# Reading a minibinder interface on glucokinase

A methionine on a surface helix of glucokinase, the enzyme that phosphorylates glucose, marks the site considered here. Its flexible, nonpolar side chain meets a cluster of aromatic rings from a 65-residue helical minibinder. Every structure and every effect on binding below is a computed estimate, and none has been measured.

Target sequence: MELVVGIDIGGTKTKIGLVDAQGNSDFNTFFRTKEYPDFQNYLAQIVASIDELIAQLTTPYHMVGVGIGAPNASSKRGTIEHAANLPWKGSVPLVDELKKHIDLPIKLMNDASAAALGEMLFGNAKGMNDFIVITLGTGLGSGIVANGQLIEGFDGFAGELGHFDLTFGDGRLTGLGVDGGLEAYVSATGLKRTIMYMLSKHMDKSRFRAIAYNDLHGEDITKAAEEGDAIAIKAFEYTSKILGHALANFVTFTQPEAIFLLGGLTSSGKWIFDTTKQYMEKHLLKVYQGKVKLLSSGMHGKNAAILGAASLIWNEQ

Starting binder sequence: MSEFEEFLVDFLLRFYKRYAHLSDEEFKERYEYYLNLMKENFHPKDAKVAEEYFNKYYPIFMALK

This is the structural model for those sequences.
């Protein structure tokens, strides 16, 4: 049985799984990223976690390689670059350092780009040569596939669509990104900020007048919209209007046949997909109208980050 | 700076940009109007932070006008 180690490096959790050619990842684990502020101890914990998973295997196996998805990763350099939400500062030589402990091919890529490969190999983008993946979580990430190839860019940082400024310099302040970037509007964080904006403009009754900002979660907003909360509905409409317009602009770069929306915010279903599709079509150049599908993930949400990471290796097999 | 504090700073800077051309008295009236809206319409913990930021920025804005 051929297996790939998939590693998803997040600010809160590092997830590790063994992934077969069909995308089965029954053997997986995680640990808390911030418990390992010393990078060498972090590497040791990665190795220990892989060994723990291998010890659970009861059938003969062949380990093909290690695929790693991480924020601010350069596939070209094998490094994580200045990731504010990770404990290690500066340029982190992850691939070179991990190769001192693991005698296998190791690939590193930005987490949203890895998700695009995961969608291509194990999701709903199978057989597609031109598509875009948008990840909607705390922030907004993206991966772009054109002509059957993931677009990596000169230095491995292509596909930062969350930092595209649609306001031309008159947008929301951000602490970590480009002021006015799409992420400041279209993300779980952006949606929460939009709720506060709506509360300051509209006198409609809303449960959110009784919830402090730091206690507000994305699922609360979705539930409120389903129950008819006017502020939640307005916030989703505003968010989807901006996203739809942005997607229409992004279509002009690569003419994708589909755009996939992934991540926790997509659990809102109709509150994101239907309205986003409407605004996208409204703003599409005529030649694109009716030709771009807006789709959800085919990776079942569960273990999607591990599958994305493993796809870095499986895509080359 | 917290995400809510980023919202408040953004609001205040846009307020200044929009209303800086008004007389000091008109500017103050609009400033107090929005502070009172936030105090009435936000959770008390958020309203307290909003008041702190409005008070902090008011003299800065008056010096810039």
């Amino acid at each position: 049985m051929e297996l790939v180690v998939g590693i998803d490096i997040g600010g809160t959790k590092t997830k590790i799984g063994l992934v077969d050619a069909q995308g089965n990842s029954d053997f997986n684990t995680f640990f808390r990223t911030k418990e390992y502020p010393d990078f060498q101890n972090y590497l040791a914990q990665i190795v220990a976690s892989i060994d723990e998973l291998i010890a659970q295997l009861t059938t003969p196996y062949h380990m093909v390689g290690v695929g790693i998805g991480a924020p601010n990763a350069s596939s070209k350099r094998g490094t994580i670059e200045h990731a504010a939400n990770l404990p290690w500062k500066g340029s982190v030589p992850l691939v070179d350092e991990l190769k001192k402990h693991i005698d296998l091919p190791i690939k590193l890529m930005n987490d949203a780009s890895a998700a695009a490969l995961g969608e291509m190999l194990f999701g709903n983008a199978k057989g597609m040569n031109d598509f875009i993946v948008i990840t909607l979580g705390t922030g907004l990430g993206s991966g772009i596939v054109a002509n059957g190839q993931l677009i990596e860019g000169f230095d491995g940082f292509a596909g930062e669509l969350g930092h595209f400024d649609l306001t031309f310099g008159d947008g929301r302040l951000t602490g970590l990104g480009v002021d006015g970037g799409l992420e400041a509007y279209v993300s779980a964080t952006g949606l929460k900020r939009t709720i506060m904006y709506m509360l300051s403009k509209h006198m409609d009754k809303s449960r959110f007048r009784a919830i402090a900002y730091n206690d507000l979660h994305g699922e609360d907003i979705t539930k409120a919209a389903e129950e008819g909360d006017a502020i939640a509905i307005k916030a989703f409409e505003y968010t989807s209007k901006i996203l739809g317009h942005a997607l229409a602009n992004f279509v002009t770069f690569t003419q994708p046949e589909a755009i996939f929306l992934l991540g926790g915010l997509t659990s809102s279903g109709k509150w994101i997909f239907d309205t986003t599709k409407q605004y996208m079509e409204k703003h599409l150049l005529k030649v694109y109208q009716g030709k771009v599908k807006l789709l959800s993930s085919g990776m079942h949400g569960k273990n999607a980050a591990i599958l994305g990471a493993a796809s870095l290796i499986w895509n080359e097999q | 700076m917290s995400e809510f504090e980023e919202f408040l700073v953004d609001f205040l800077l846009r307020f200044y940009k929009r209303y800086a051309h008004l007389s000091d008295e008109e500017f103050k009236e609009r400033y107090e109007y929005y502070l009172n809206l936030m105090k009435e319409n936000f959770h008390p913990k958020d309203a307290k932070v909003a008041e702190e930021y409005f008070n902090k920025y008011y003299p800065i804005f008056m010096a810039l006008k």

That methionine is the target's Met196, and the rings are the binder's Phe4, Phe7 and Phe42. To one side, the binder's first helix runs along the target loop from Asp170 to Gly175. To the other, binder His43 and Asp46 meet the target stretch from Arg209 to Tyr213. Throughout, residues numbered 170 or higher belong to the target, and those up to 65 to the binder.

Each candidate is made from the best design so far, called the reference, and compared with it. The starting binder is the first reference.

## 1. D46P

Relative to the reference, D46P is predicted to disfavor complex formation with the target.

Asp46, in the binder's third helix, rests against target Ala212 and Tyr213 and hydrogen-bonds to the Tyr213 backbone. With proline, the binder cannot be placed reliably, so there are no new contacts to inspect. Proline has no polar side chain and restricts the backbone, and either property could account for the loss. Asp46 stays.

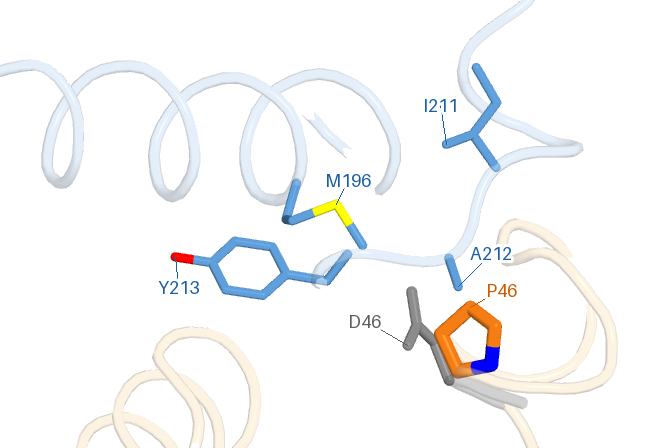
The D46P substitution, with the old side chain in gray, the new one in orange, and target Met196, Ile211, Ala212 and Tyr213 in blue. Throughout, dashed lines are the polar contacts of just the one model drawn; some don't hold up in repeat predictions, and the text doesn't count them.

## 2. D10I and H43V

The candidate carrying D10I and H43V shows a loss of predicted affinity in comparison to the reference.

Binder Asp10 touches target Leu173 and hydrogen-bonds to its backbone. His43, in a binder loop, makes a backbone-to-backbone hydrogen bond with target Arg209 and lies along Ala210, Ile211 and Ala212. With branched, nonpolar side chains at both positions, the binding arrangement becomes uncertain. Because the substitutions arrive together, we cannot apportion the loss, and neither is kept.

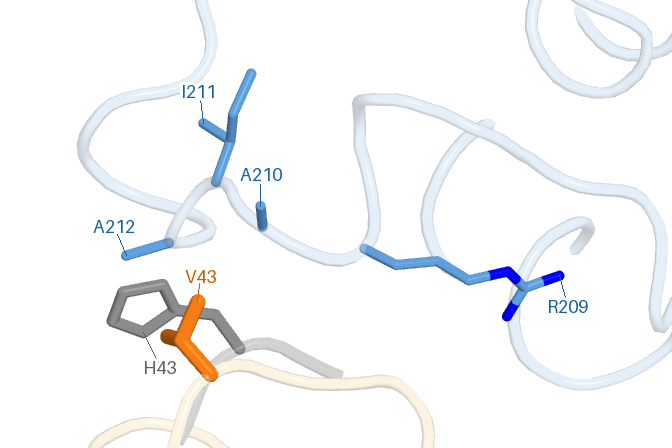
The H43V substitution beside target Arg209, Ala210, Ile211 and Ala212.

## 3. H43L

Applied to the reference, H43L is expected to disfavor binding.

Position 43 now changes alone, and again no dependable complex emerges. Leucine retains the backbone atoms that bond to target Arg209, so the loss presumably comes from replacing the flat, polar imidazole ring with an aliphatic group. The reference is unchanged.

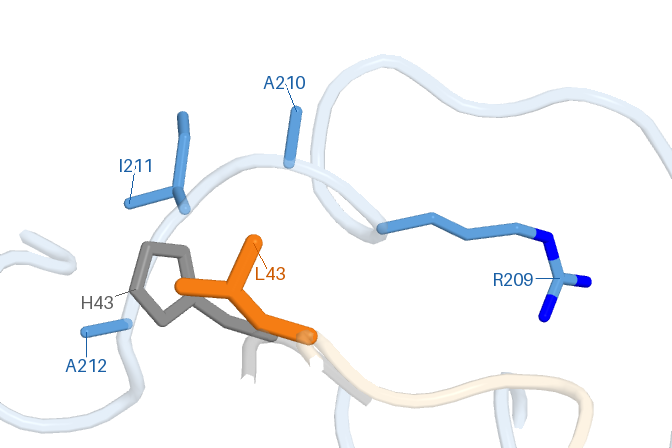
The H43L substitution with the target stretch from Arg209 to Ala212.

## 4. F4Y

The F4Y substitution leaves computed affinity for the target about as it is.

Phe4, on the binder's first helix, sits against target Met196 and Tyr213, and tyrosine does the same. The shared ring appears to do the work, with no evident benefit from the hydroxyl. Elsewhere, the Glu3 hydrogen bond to Tyr213, the Val9 contact with Leu173 and the Arg14 salt bridge to Asp170 drop out without a clear net cost. Phe4 is retained.

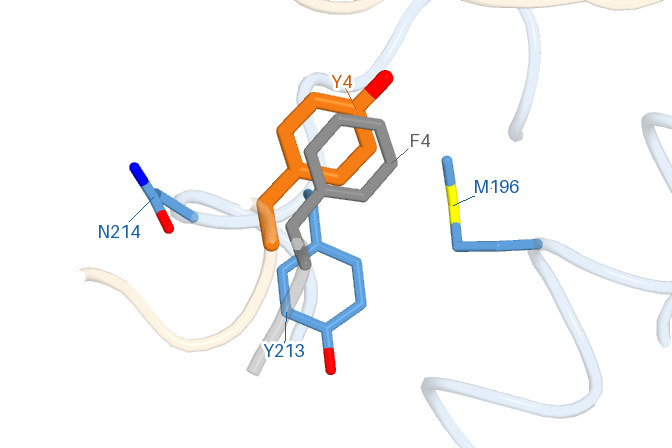
The F4Y substitution near target Met196, Tyr213 and Asn214.

## 5. H43W

For H43W, the modelled effect on binding is unfavorable.

Tryptophan, like histidine, offers a flat ring system with an NH group, but it is much larger. Where histidine fits along target Ala210 to Ala212, this candidate finds no well-defined position. Aromatic character alone therefore seems insufficient here, and the substitution is dropped.

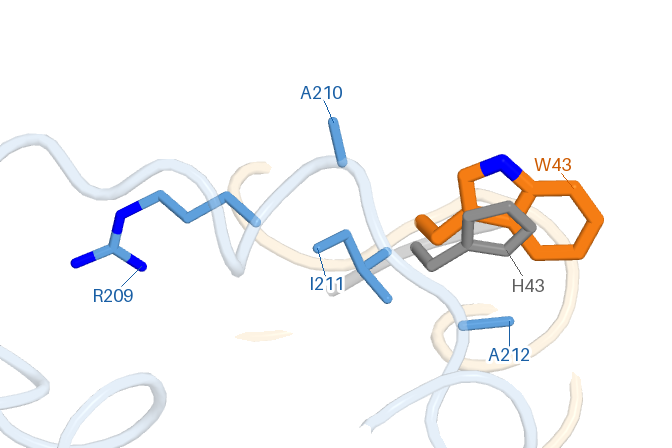
The H43W substitution alongside target Arg209, Ala210, Ile211 and Ala212.

## 6. H43M

With H43M applied, binding to the target is predicted to be reduced.

Methionine is unbranched and can adapt to many surfaces, yet it too leaves the binder's placement in doubt. Flexibility apparently does not replace whatever histidine's shape or polarity contributes beside this target loop. His43 remains.

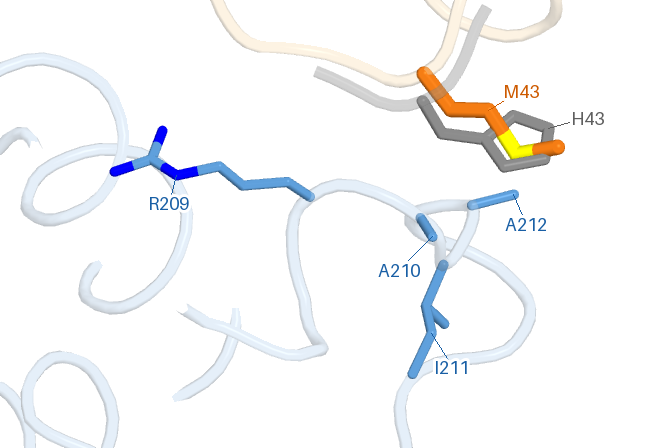
The H43M substitution next to target residues Arg209 through Ala212.

## 7. S2D and V9A

Relative to the reference, S2D and V9A together seem to leave predicted complex formation essentially unaffected.

Binder Ser2 has no consistent partner, whereas Asp2 hydrogen-bonds to target Asn214. Shortening Val9 to alanine nearly removes its contact with target Leu173, which binder Leu13 now meets. The Glu3 hydrogen bond to Tyr213 and the packing of Arg14 against Gly171 are lost. Gains and losses may cancel, or each may be minor. Neither substitution is carried forward.

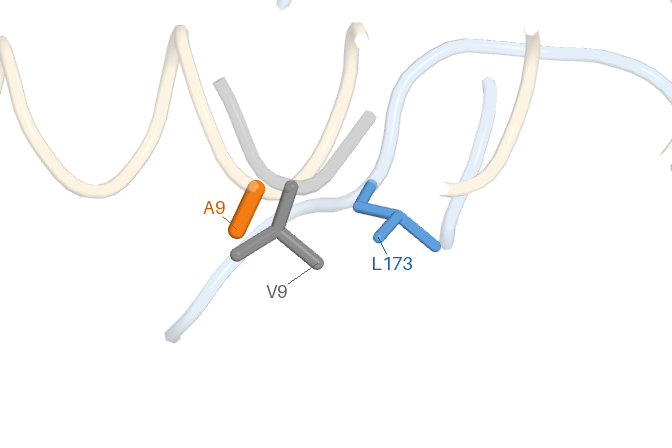
The V9A substitution beside target Leu173.

## 8. F7Y and F42Y

In comparison to the reference, the binder carrying F7Y and F42Y shows little change in modelled affinity.

At binder position 7, the ring keeps target Met196 but exchanges Tyr197 for Arg193. At position 42, tyrosine adds a hydrogen bond to the Met196 backbone and stays against Met196 and Leu199, while losing Ser200. Nearby, Leu13 replaces Val9 against Leu173, Arg14 gains contact with Arg172 but loses its bond to the Asp170 backbone, and Glu3 loses its bond to Tyr213.

A neutral pair does not establish that each member is neutral. The starting binder remains the reference.

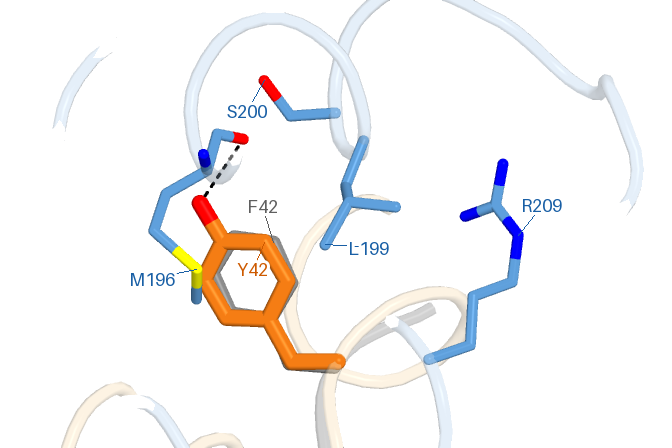
The F42Y substitution among target Met196, Leu199, Ser200 and Arg209.

## 9. L37M and F42Y

Applied together to the reference, L37M and F42Y are predicted to favor binding.

Leu37, on the binder's second helix, only grazes target Ser200. The longer methionine reaches Ser200, Lys201 and Met203, where the target helix gives way to a loop. Tyr42 keeps the phenylalanine's contacts with Met196, Leu199 and Ser200 and adds the hydrogen bond to the Met196 backbone. Phe7 also gains Arg193, while the Val9 contact with Leu173 and the Arg14 salt bridge to Asp170 disappear.

Better coverage of the helix end is a plausible explanation, although this comparison credits only the pair. Both substitutions enter the reference.

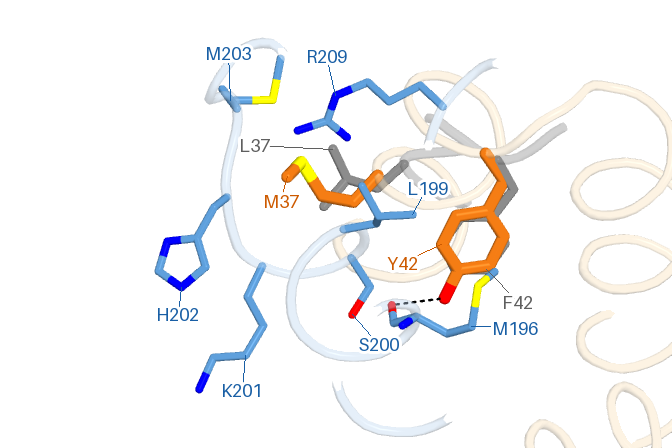
The L37M and F42Y substitutions with target Met196, Leu199 through Met203, and Arg209.

## 10. M38S

The M38S substitution greatly weakens predicted affinity for the target.

Binder Met38 leans on target Ser200, and with serine the complex is no longer reliably defined. So modest a contact hardly explains so large a loss. The long nonpolar chain may also support the binder's own helices or neighboring interface residues, which a small polar serine would do poorly. Met38 stays.

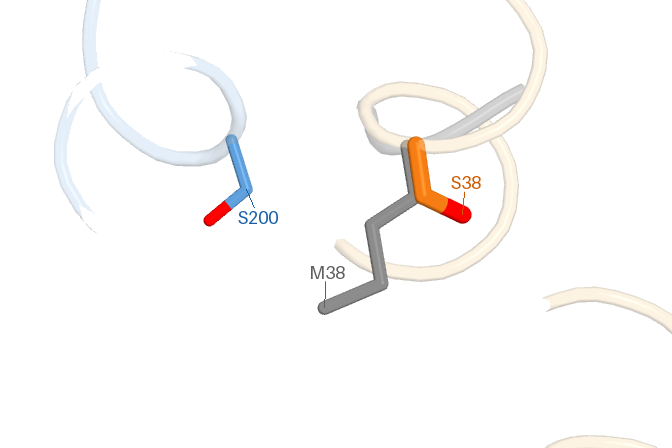
The M38S substitution next to target Ser200.

## 11. E6I

For E6I, the computed effect on binding is strongly favorable.

Binder Glu6 hydrogen-bonds to the target Gly175 backbone in the starting complex, but has no persistent contact in the present reference. Isoleucine settles against target Leu173 and Thr174, and the Arg14 salt bridge to Asp170 returns.

The leucine side chain and the threonine methyl group offer nonpolar surface, which a branched hydrocarbon probably covers better than a charged glutamate can. Ile6 joins the reference.

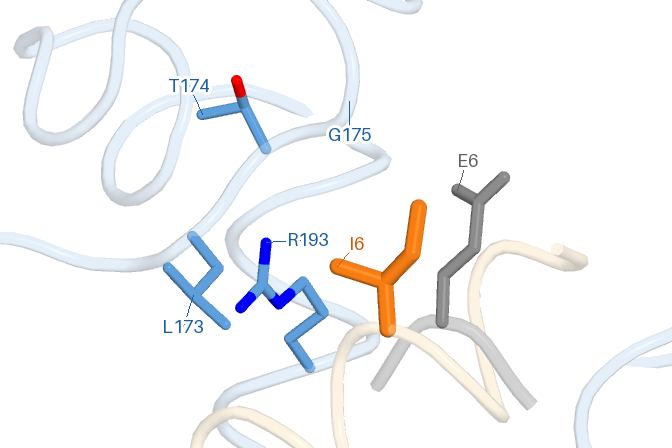
The E6I substitution near target Leu173, Thr174, Gly175 and Arg193.

## 12. N41G

With N41G applied, binding to the target is expected to be enhanced.

Asn41, at the end of the binder's second helix, touches target Arg209 and hydrogen-bonds to it. Glycine bonds to Arg209 through its backbone. Meanwhile, binder Met37 extends its contacts to His202, and Glu3 loses its salt bridge to Lys192.

Glycine permits backbone angles that are costly for most residues, so it may ease the turn into the loop carrying Tyr42 and His43. Gly41 is carried forward.

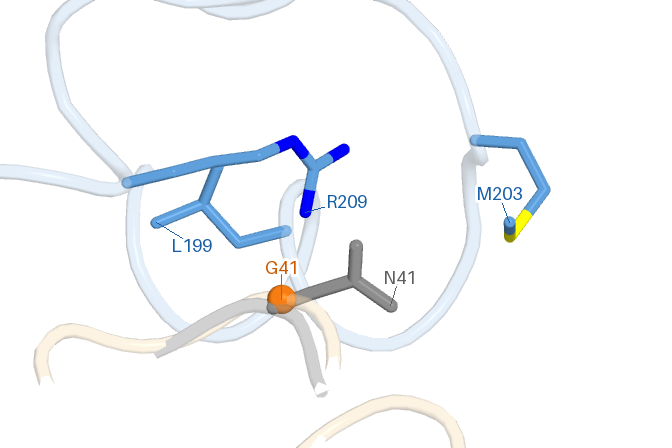
The N41G substitution with target Leu199, Met203 and Arg209.

## 13. I6G

Relative to the reference, I6G seems to disfavor formation of the modelled complex.

Glycine gives up the isoleucine's contacts with target Leu173 and Thr174. The Val9 contact with Leu173 and the Arg14 salt bridge to Asp170 also go, although Glu3 regains Lys192 and Arg14 touches Gly171. Since glycine and glutamate both fare worse than isoleucine, the benefit of Ile6 likely involves nonpolar packing beyond simple removal of a charge. Ile6 is kept.

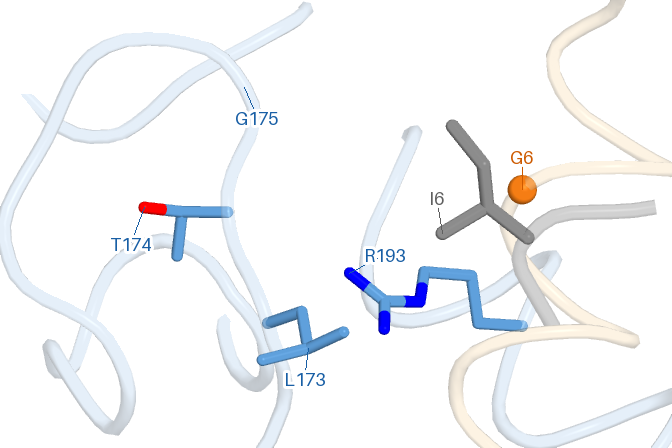
The I6G substitution beside target Leu173, Thr174, Gly175 and Arg193.

## 14. H43L

In comparison to the current reference, the candidate carrying H43L shows a loss of computed affinity.

In this background the complex is defined well enough to inspect. Leu43 keeps the backbone hydrogen bond to target Arg209 and the contacts with Ala210, Ile211 and Ala212, and Glu3 gains a salt bridge to Lys192. The contacts thus do not explain the loss: touching the same residues need not mean fitting them equally well. His43 stays.

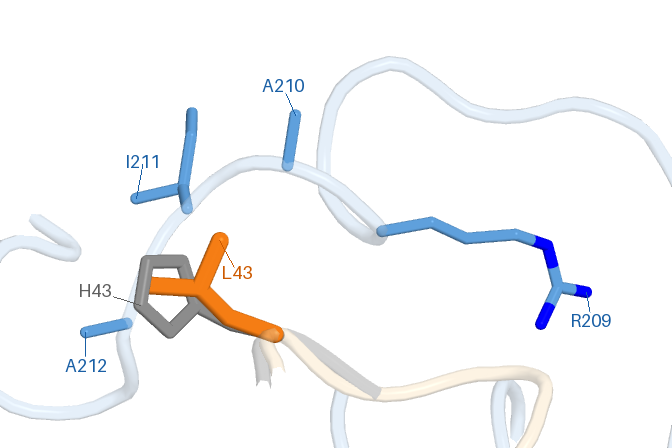
The H43L substitution against target Arg209, Ala210, Ile211 and Ala212.

## 15. R14Y

Applied to the reference, R14Y is predicted to disfavor binding.

Binder Arg14 forms a salt bridge with target Asp170 and hydrogen-bonds to the backbone of Asp170 and Gly171. Tyrosine makes no lasting contact. A loop presenting a carboxylate and backbone carbonyls probably suits arginine's positive charge and multiple donor groups, which a neutral phenol cannot reproduce. The reference keeps Arg14.

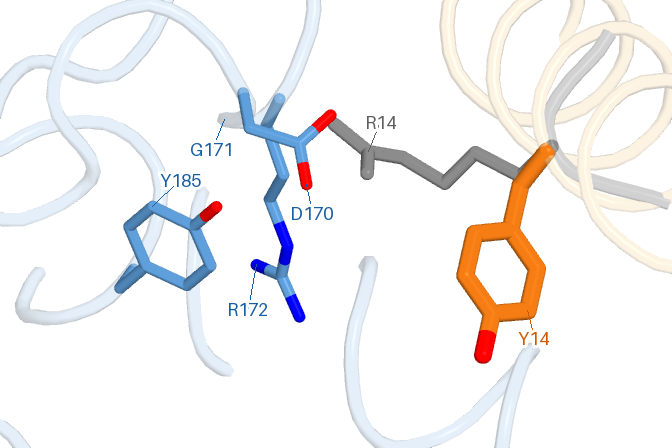
The R14Y substitution near target Asp170, Gly171, Arg172 and Tyr185.

## 16. F4Y

Made in the current reference, F4Y leaves expected affinity roughly where it is.

Either ring lies against target Met196 and Tyr213, and the returning salt bridge between binder Glu3 and target Lys192 brings no clear advantage. The hydroxyl appears tolerated but unnecessary in both backgrounds, and Phe4 remains.

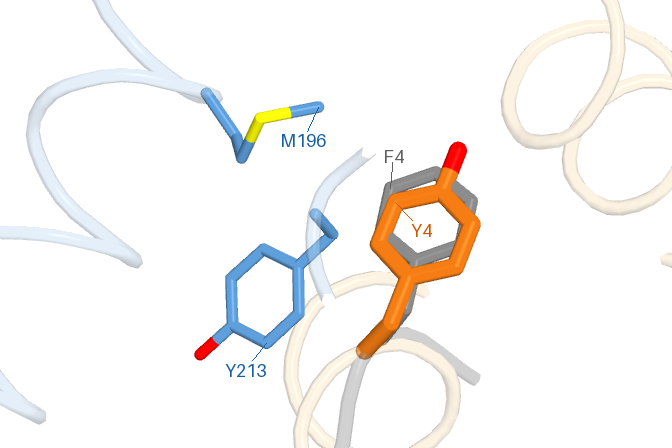
The F4Y substitution with target Met196 and Tyr213.

## 17. M37L

For M37L, the predicted effect on binding is unfavorable.

Binder Met37 spans target Ser200, Lys201, His202 and Met203, whereas leucine reaches only Ser200 and Met203. This reversal changes position 37 while Tyr42 stays in place, so it supports a contribution from methionine itself, probably through its longer reach. Met37 is retained.

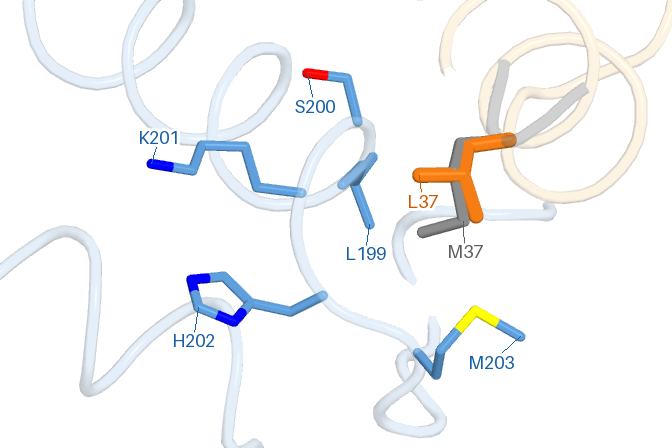
The M37L substitution along target residues Leu199 through Met203.

## What the target asks of a binder

The best design overall is candidate 12, which carries E6I, L37M, N41G and F42Y. Its predicted binding is far better than that of the starting binder, and its interface is modelled with confidence.

Final binder sequence: MSEFEIFLVDFLLRFYKRYAHLSDEEFKERYEYYLNMMKEGYHPKDAKVAEEYFNKYYPIFMALK

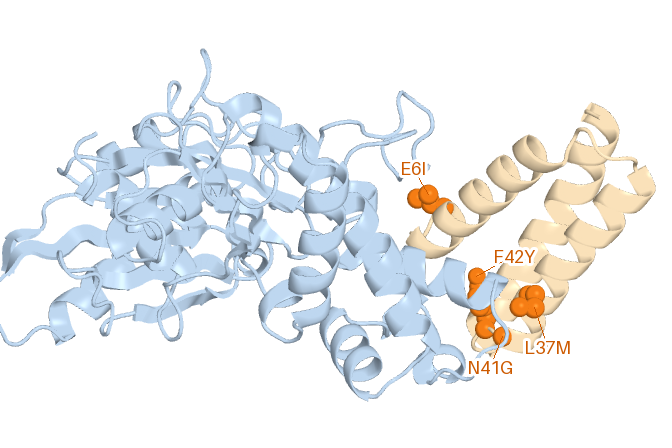
The whole final complex, with the target in pale blue, the binder in pale orange, and the side chains that differ from the start as orange spheres.

Around target Met196, the favored design places aromatic rings at binder positions 4, 7 and 42. Phenylalanine and tyrosine serve about equally at position 4. Tyr42 adds a hydrogen bond to the target backbone, although its separate benefit is untested.

Along the target loop from Asp170 to Thr174, the predictions favor a nonpolar isoleucine at position 6 against Leu173 and Thr174, and a positively charged arginine at position 14 facing Asp170. Binder Asp10 and Lys17 supply further modelled salt bridges, to target Arg193 and Asp170 respectively.

Near target Ser200, they favor long, flexible methionines at positions 37 and 38. Along target Arg209 to Tyr213, they favor glycine at 41, histidine at 43 and aspartate at 46.

The predictions argue against glycine or glutamate at 6, tyrosine at 14, leucine at 37, proline at 46, the hydrophobic replacements tried for His43, and especially the shortening of Met38 to serine.